The starting design is a 74-residue minibinder that lays its first strand alongside a strand of the target, the formate dehydrogenase accessory sulfurtransferase FdhD from Chloroflexota.

Target: MADGNEQKAGRAQVRLTPEKIGHLMDLLLSVQSLYRETGGVHTSALSDGEKILIAAEDIGRHNTLDKIAGRCLLENIWPEERILLTTGRISSEMLQKAARLGASMLISRTSPSSLSIEMAEAWDVTLIGYARRDRFNVYAHAERIVNK

Starting design: MSFEEKFDAVMEYVFDKAGASPEERAEIYEKIVYQYFKQEGDKLIVTLFDSENNVLAKAAFKNDERILELIVDQ

This is the structural model for those sequences.
Amino acid sequence: MADGNEQKAGRAQVRLTPEKIGHLMDLLLSVQSLYRETGGVHTSALSDGEKILIAAEDIGRHNTLDKIAGRCLLENIWPEERILLTTGRISSEMLQKAARLGASMLISRTSPSSLSIEMAEAWDVTLIGYARRDRFNVYAHAERIVNK
Amino acid sequence: MSFEEKFDAVMEYVFDKAGASPEERAEIYEKIVYQYFKQEGDKLIVTLFDSENNVLAKAAFKNDERILELIVDQ
Repeated sequence: MADGNEQKAGRAQVRLTPEKIGHLMDLLLSVQSLYRETGGVHTSALSDGEKILIAAEDIGRHNTLDKIAGRCLLENIWPEERILLTTGRISSEMLQKAARLGASMLISRTSPSSLSIEMAEAWDVTLIGYARRDRFNVYAHAERIVNK
Repeated sequence: MSFEEKFDAVMEYVFDKAGASPEERAEIYEKIVYQYFKQEGDKLIVTLFDSENNVLAKAAFKNDERILELIVDQ
């Protein structure tokens, strides 16, 4: 976790088009289990901006990020660009875990809490919610959304 | 007021100010790709964007009251 955060200082920033953000959400949906989505199972994924590198499912949304972190450590997966995608609500704990993974963007199908928005602002994380292929809401750091 | 309700309020205001016909309203809805919710003091600024990051509309809400500031329409 600390090693991933060291890479943020003086490093290249993630920049994505609206079209790419929608595409990443389609990729997240493509890796979900149908039963688990309807049964309260959450999915999260680590992306490098082009594809999904790690996906994890769990009943507890926070556990999905722990599973991703564990795989990053065990398999030494540390892309330069780190974008976290999730189906679950964004709590302050979710945002904290994403930031510890060195993510510059956290994108959810659902809502963030007020506290997570404040934390995303302070920690320089682009926070996106209600995200679908063709529409999403930005709550912090919209500057990472570019034309090309 | 929910974020969805704030989105609807921005669109209603923009449409009313523009005198938009039903056809024009549909065209604007088709252009919107994302919205940005930014808290500035006691105001929530909502900005609507198209796929090319052009500002389509902008509104401010204070204490969940609708629209206190100018709308930027591009």

Binder residues V33, Q35 and F37 pair the strands through backbone hydrogen bonds with target F136 and V138. Aromatic side chains pack around this seam, while a binder loop reaches target residues 145 to 147. All structures and outcomes here are computed, so experiments might show something different. Substitutions are always in the binder, and the starting design is the first running best.

## Candidate 1

Binder Y34 nestles against target P18, F136, V138 and I145, while Q35 pairs the strands and hydrogen-bonds to target N137. What happens with Y34N and Q35L?

Prediction: The candidate scores far below the running best, with no reliable binding pose. Small, polar asparagine probably covers the hydrophobic patch poorly, though Q35L may contribute.

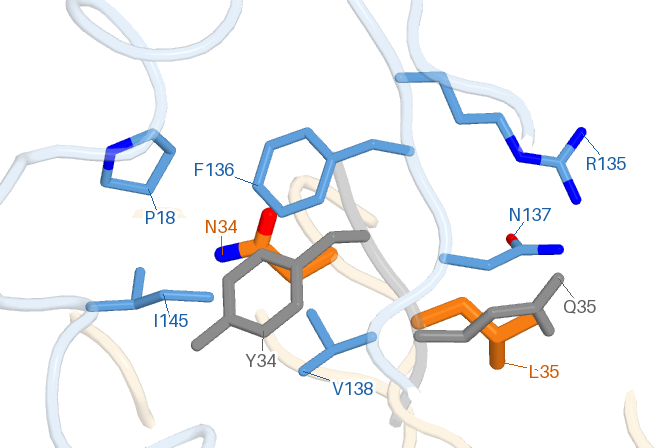
Y34N and Q35L overlaid on the earlier pose near target F136, N137 and V138, with old side chains gray, new ones orange and target residues blue. Each close-up shows one of several predicted models, with close polar atoms joined by dashes; the text counts only contacts that most of the models share.

## Candidate 2

Binder F7 rests against target R135, and Y34 covers the hydrophobic patch. How do F7Q and Y34M fare?

Prediction: Predicted affinity is far lower. Q7 only grazes R135 and M34 loses target P18, although binder I32 gains a backbone hydrogen bond to R135. Losing one or both broad rings likely weakens packing.

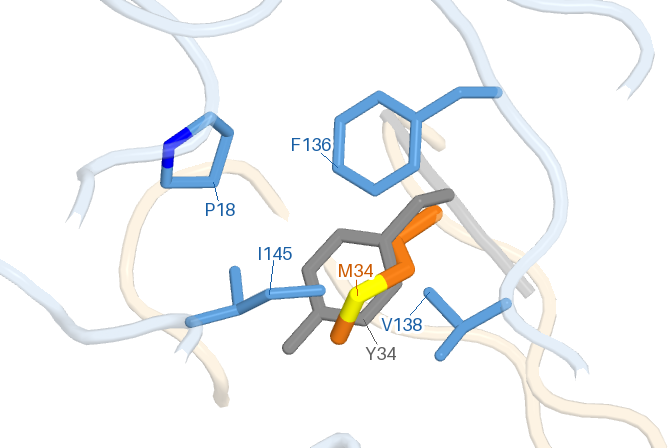
Y34M with target P18, F136, V138 and I145.

## Candidate 3

Binder Q35 and F37 both pair with the target strand, and F37 also lies against target N137 and Y139. What follows from Q35P and F37L?

Prediction: This pair scores far below the running best and cannot be confidently placed. Proline lacks a backbone amide hydrogen, so it plausibly breaks the pairing; leucine's effect cannot be separated.

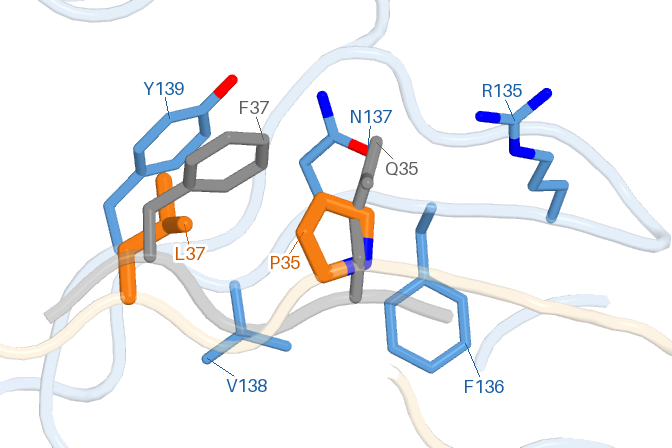
Q35P and F37L overlaid on the earlier pose near target F136, N137, V138 and Y139.

## Candidate 4

F7V shrinks the side chain against target R135, and Y34H changes the ring on the hydrophobic patch. What is their effect?

Prediction: They are predicted to be severely damaging, leaving the pose uncertain. Histidine may be too small and polar for the patch, and valine may add to the loss.

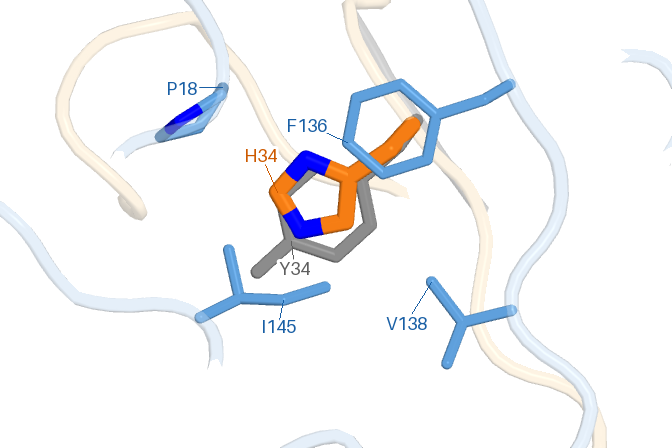
Y34H overlaid on the earlier pose near target P18, F136, V138 and I145.

## Candidate 5

Binder I32 brushes target D134, while Y36 leans on target V138 and A142. What do I32V and Y36E do?

Prediction: Predicted affinity is much lower, and no dependable pose emerges. Placing charged glutamate against nonpolar side chains is a likelier cause than trimming isoleucine.

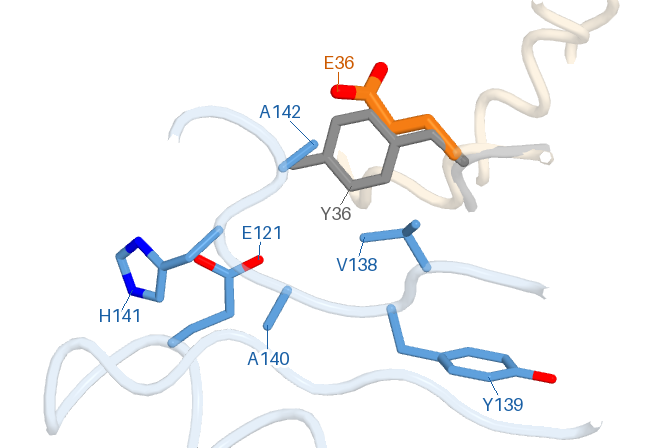
Y36E overlaid on the earlier pose near target V138 and A142.

## Candidate 6

Binder S51 only skims target P18. What if S51Y accompanies Y36E, which again replaces the ring on target V138 and A142?

Prediction: The result scores far below the running best, without a trustworthy pose. The repeat strengthens the suspicion against glutamate without isolating it.

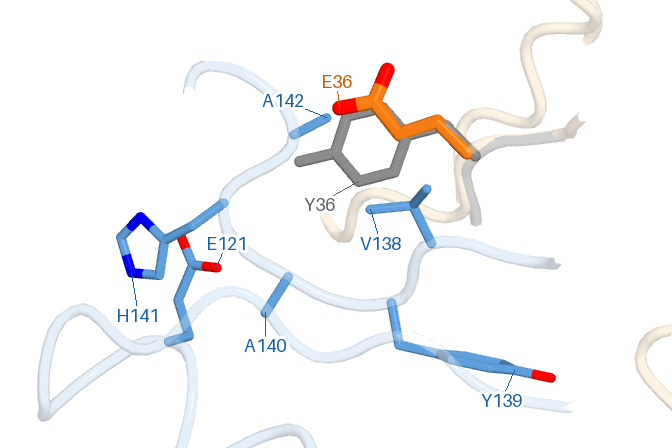
Y36E with target E121, V138 and A142.

## Candidate 7

Binder F37 meets target N137 and Y139, and N53 hydrogen-bonds to the backbone of target I145 and V146. How do F37Y and N53D compare?

Prediction: Together they are predicted to be highly damaging, and the binder's placement is unresolved. Aspartate cannot donate hydrogen bonds as asparagine does and adds a charge, while tyrosine's hydroxyl might crowd the seam.

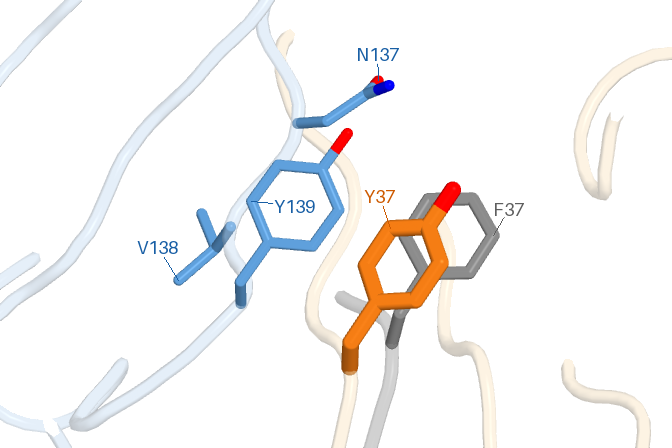
F37Y overlaid on the earlier pose near target N137, V138 and Y139.

## Candidate 8

Binder F3 sits against target Y139, and S51 lightly touches target P18. What comes of F3M and S51A?

Prediction: They are predicted to be tolerated, scoring about level with the running best, and are not kept. A51 still grazes P18, M3 has no stable contact, and binder N53 stops packing against target N147. The ring at position 3 appears dispensable.

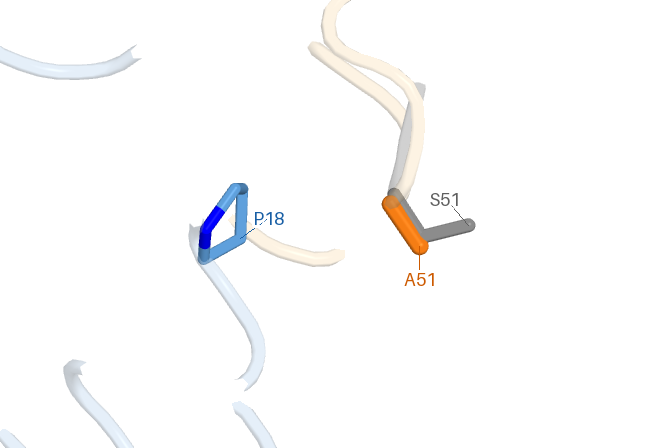
S51A with target P18.

## Candidate 9

Binder V33 pairs with the backbone of target F136, and Y36 covers target V138 and A142. Where do V33Y and Y36I land?

Prediction: They score far below the running best, with no convincing pose. Tyrosine may be too bulky at 33, or isoleucine may lack the reach needed at 36.

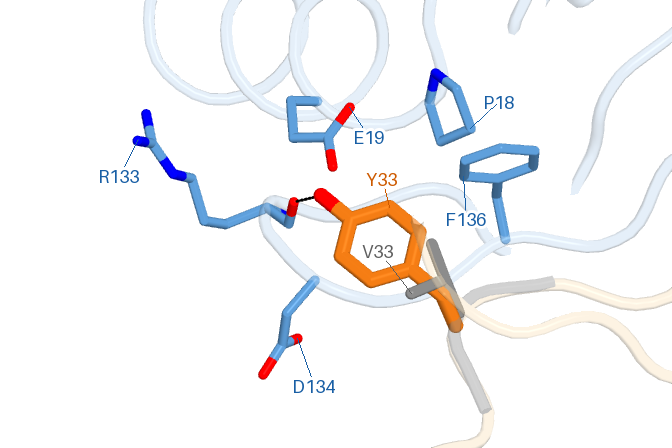
V33Y with target P18, D134 and F136.

## Candidate 10

Binder F7 contacts target R135, while Q35 packs against and hydrogen-bonds to target N137. What about F7L and Q35R?

Prediction: Predicted affinity is about unchanged, so the running best stays. Those contacts disappear, as does binder N53's bond to target I145, but R35 keeps its backbone pairing. That pairing seems to matter more than glutamine's side chain.

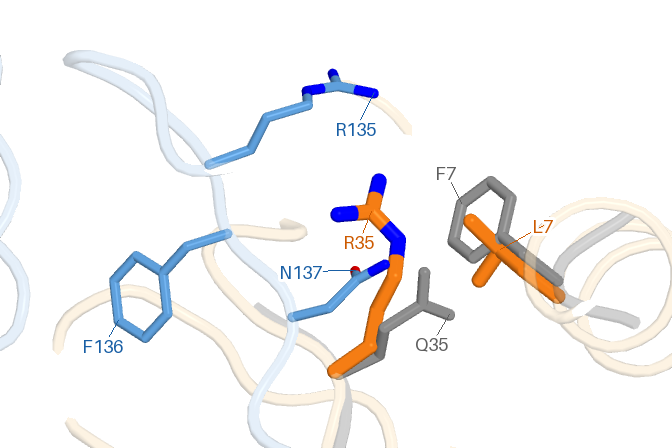
F7L and Q35R with target R135, F136 and N137.

## Candidate 11

Binder F37 lies on target N137 and Y139, and E52 makes a backbone hydrogen bond to target N147. How do F37I and E52N perform?

Prediction: Predicted affinity is far lower, with the pose in doubt. Isoleucine branches close to the backbone and may fit poorly here, though E52N could also be responsible.

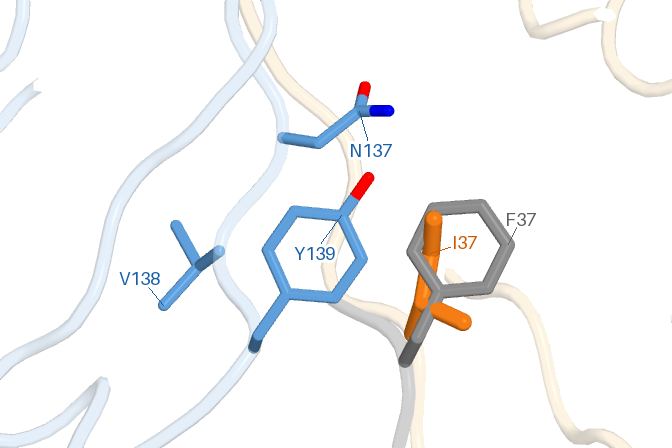
F37I with target N137, V138 and Y139.

## Candidate 12

Binder Y34 and Y36 both touch target V138 and its nonpolar neighbours. What results from combining Y34H and Y36E?

Prediction: The combination scores far below the running best and finds no reliable placement. Polar replacements probably suit this surface poorly.

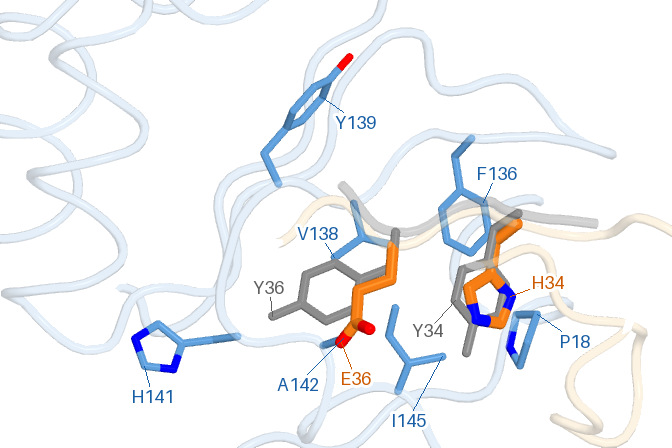
Y34H and Y36E overlaid on the earlier pose near target F136, V138, A142 and I145.

## Candidate 13

Binder F3 touches target Y139, while N53 bonds to the target backbone and packs against I145 and N147. What do F3M and N53V bring?

Prediction: The candidate scores above the running best and replaces it, carrying both substitutions forward. M3 only brushes Y139, and V53 packs against target P18, V146 and N147. Nonpolar contact may compensate for the lost hydrogen bonds, but neither substitution is tested alone.

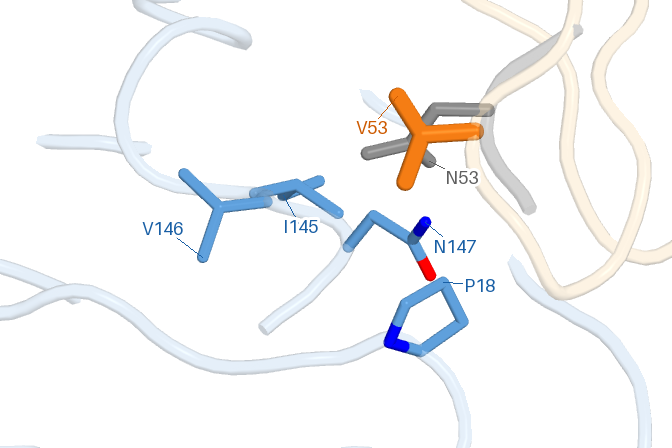
N53V with target P18, I145, V146 and N147.

## Candidate 14

Binder Y34 spans the patch around target F136, and F37 meets target N137 and Y139. How does the design respond to Y34T and F37L?

Prediction: The pair is predicted to be very damaging, and no clear pose remains. Threonine is probably too short for the patch, consistent with the other Y34 replacements.

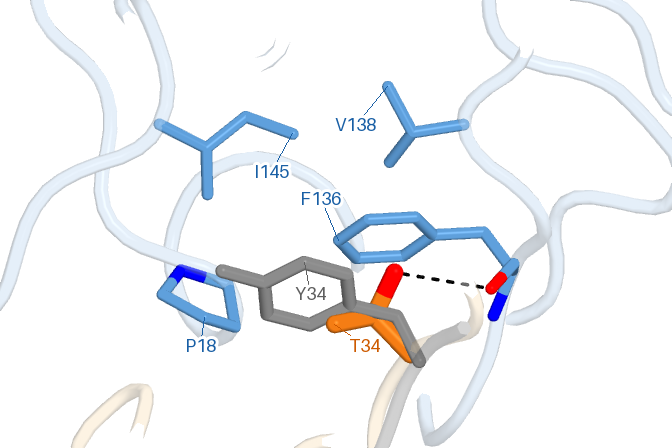
Y34T with target P18, F136, V138 and I145.

## Candidate 15

Binder F37 contacts target N137 and Y139, whereas L68, in the third helix, has no lasting target contact. What happens with F37L and L68K?

Prediction: Predicted affinity is far higher, and both enter the running best. L37 preserves the packing and the backbone bond to target V138, while K68 makes no steady contact. Elsewhere, binder M3 packs against target Y130, K6 hydrogen-bonds to it, and E4 forms a salt bridge with target R132.

The first helix may settle more favorably, but the contacts do not reveal which substitution is responsible. The earlier losses involving F37L now point toward its partners, Q35P and Y34T.

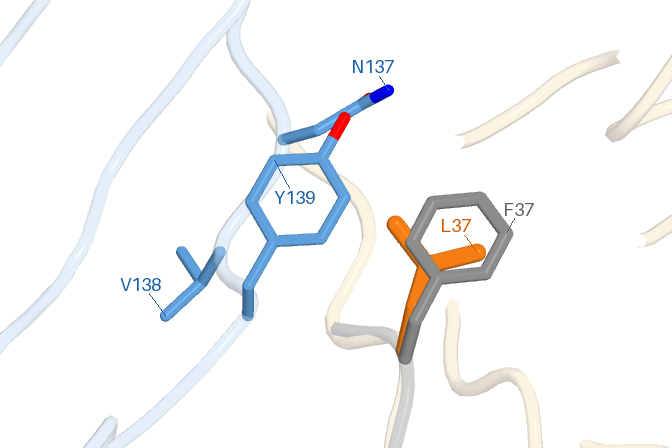
F37L with target N137, V138 and Y139.

## Candidate 16

Binder Y36 rests on target V138 and A142, while terminal Q74 has no regular target contact. What follows from Y36G and Q74Y?

Prediction: This candidate scores far below the running best and cannot be placed reliably. Glycine removes the side chain and probably loosens the strand, making it the likelier cause.

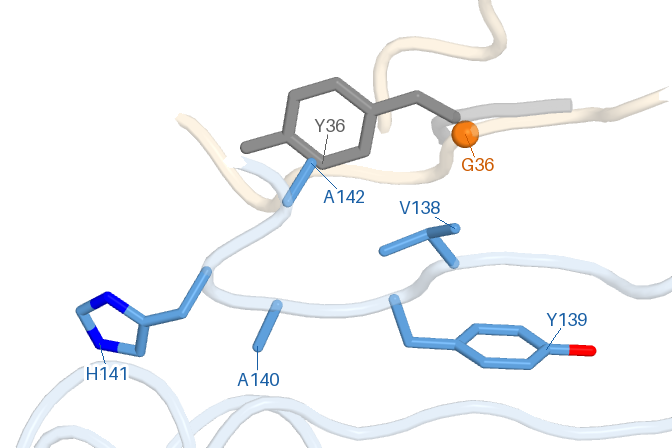
Y36G with target V138, Y139 and A142.

## Candidate 17

Binder I32 grazes target D134 and R135, and V53 now contacts target P18, I145, V146 and N147. How do I32V and the reversion V53N fare?

Prediction: They score above the running best, and both are kept. V32 makes a backbone hydrogen bond to R135, and N53 bonds to N147 and the backbone of I145 and V146, although binder D73 loses a hydrogen bond to target S111. The new bonds may explain the gain, but the paired change cannot rank asparagine against valine.

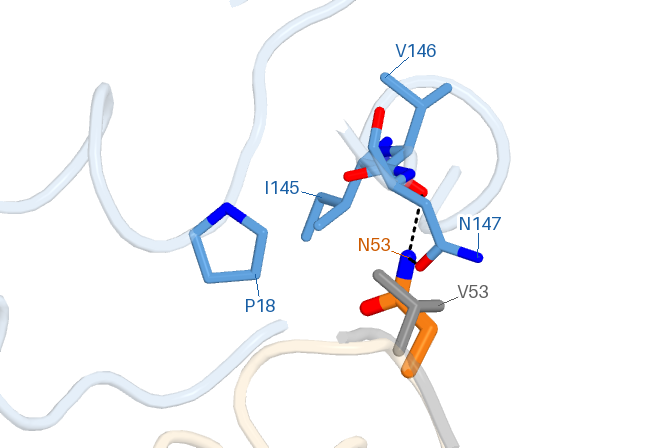
V53N with target P18, I145, V146 and N147.

## What this target wants

Candidate 17 is the overall best, scoring far above the start with a confidently predicted interface. It carries F3M, I32V, F37L and L68K.

Final design: MSMEEKFDAVMEYVFDKAGASPEERAEIYEKVVYQYLKQEGDKLIVTLFDSENNVLAKAAFKNDERIKELIVDQ

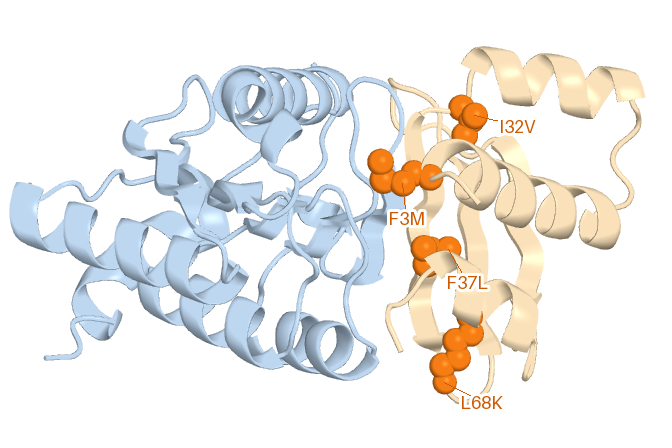
The final complex, with the target pale blue, the binder pale orange and side chains differing from the start as orange spheres.

The predictions favor a binder strand whose positions 33, 35 and 37 pair with target F136 and V138. Keep tyrosine at 34 and 36 to cover the nonpolar surface: every candidate replacing either scores far lower, though always with two substitutions at once. Position 35 accepts glutamine or arginine, and 37 suits phenylalanine or leucine, the latter scoring best in the company of K68.

Around that core, the favored design sets binder M3, E4 and K6 against target Y130 and R132, and binder D73 in a salt bridge with target R89. Rings at 3 and 7 appear optional, and 53 accommodates hydrogen-bonding asparagine or nonpolar valine.

Above all, the predictions argue against proline in the paired strand and against smaller or charged replacements for the two tyrosines. Tyrosine at 33, isoleucine or tyrosine at 37, and aspartate at 53 also warrant caution, though each appears only once and never alone.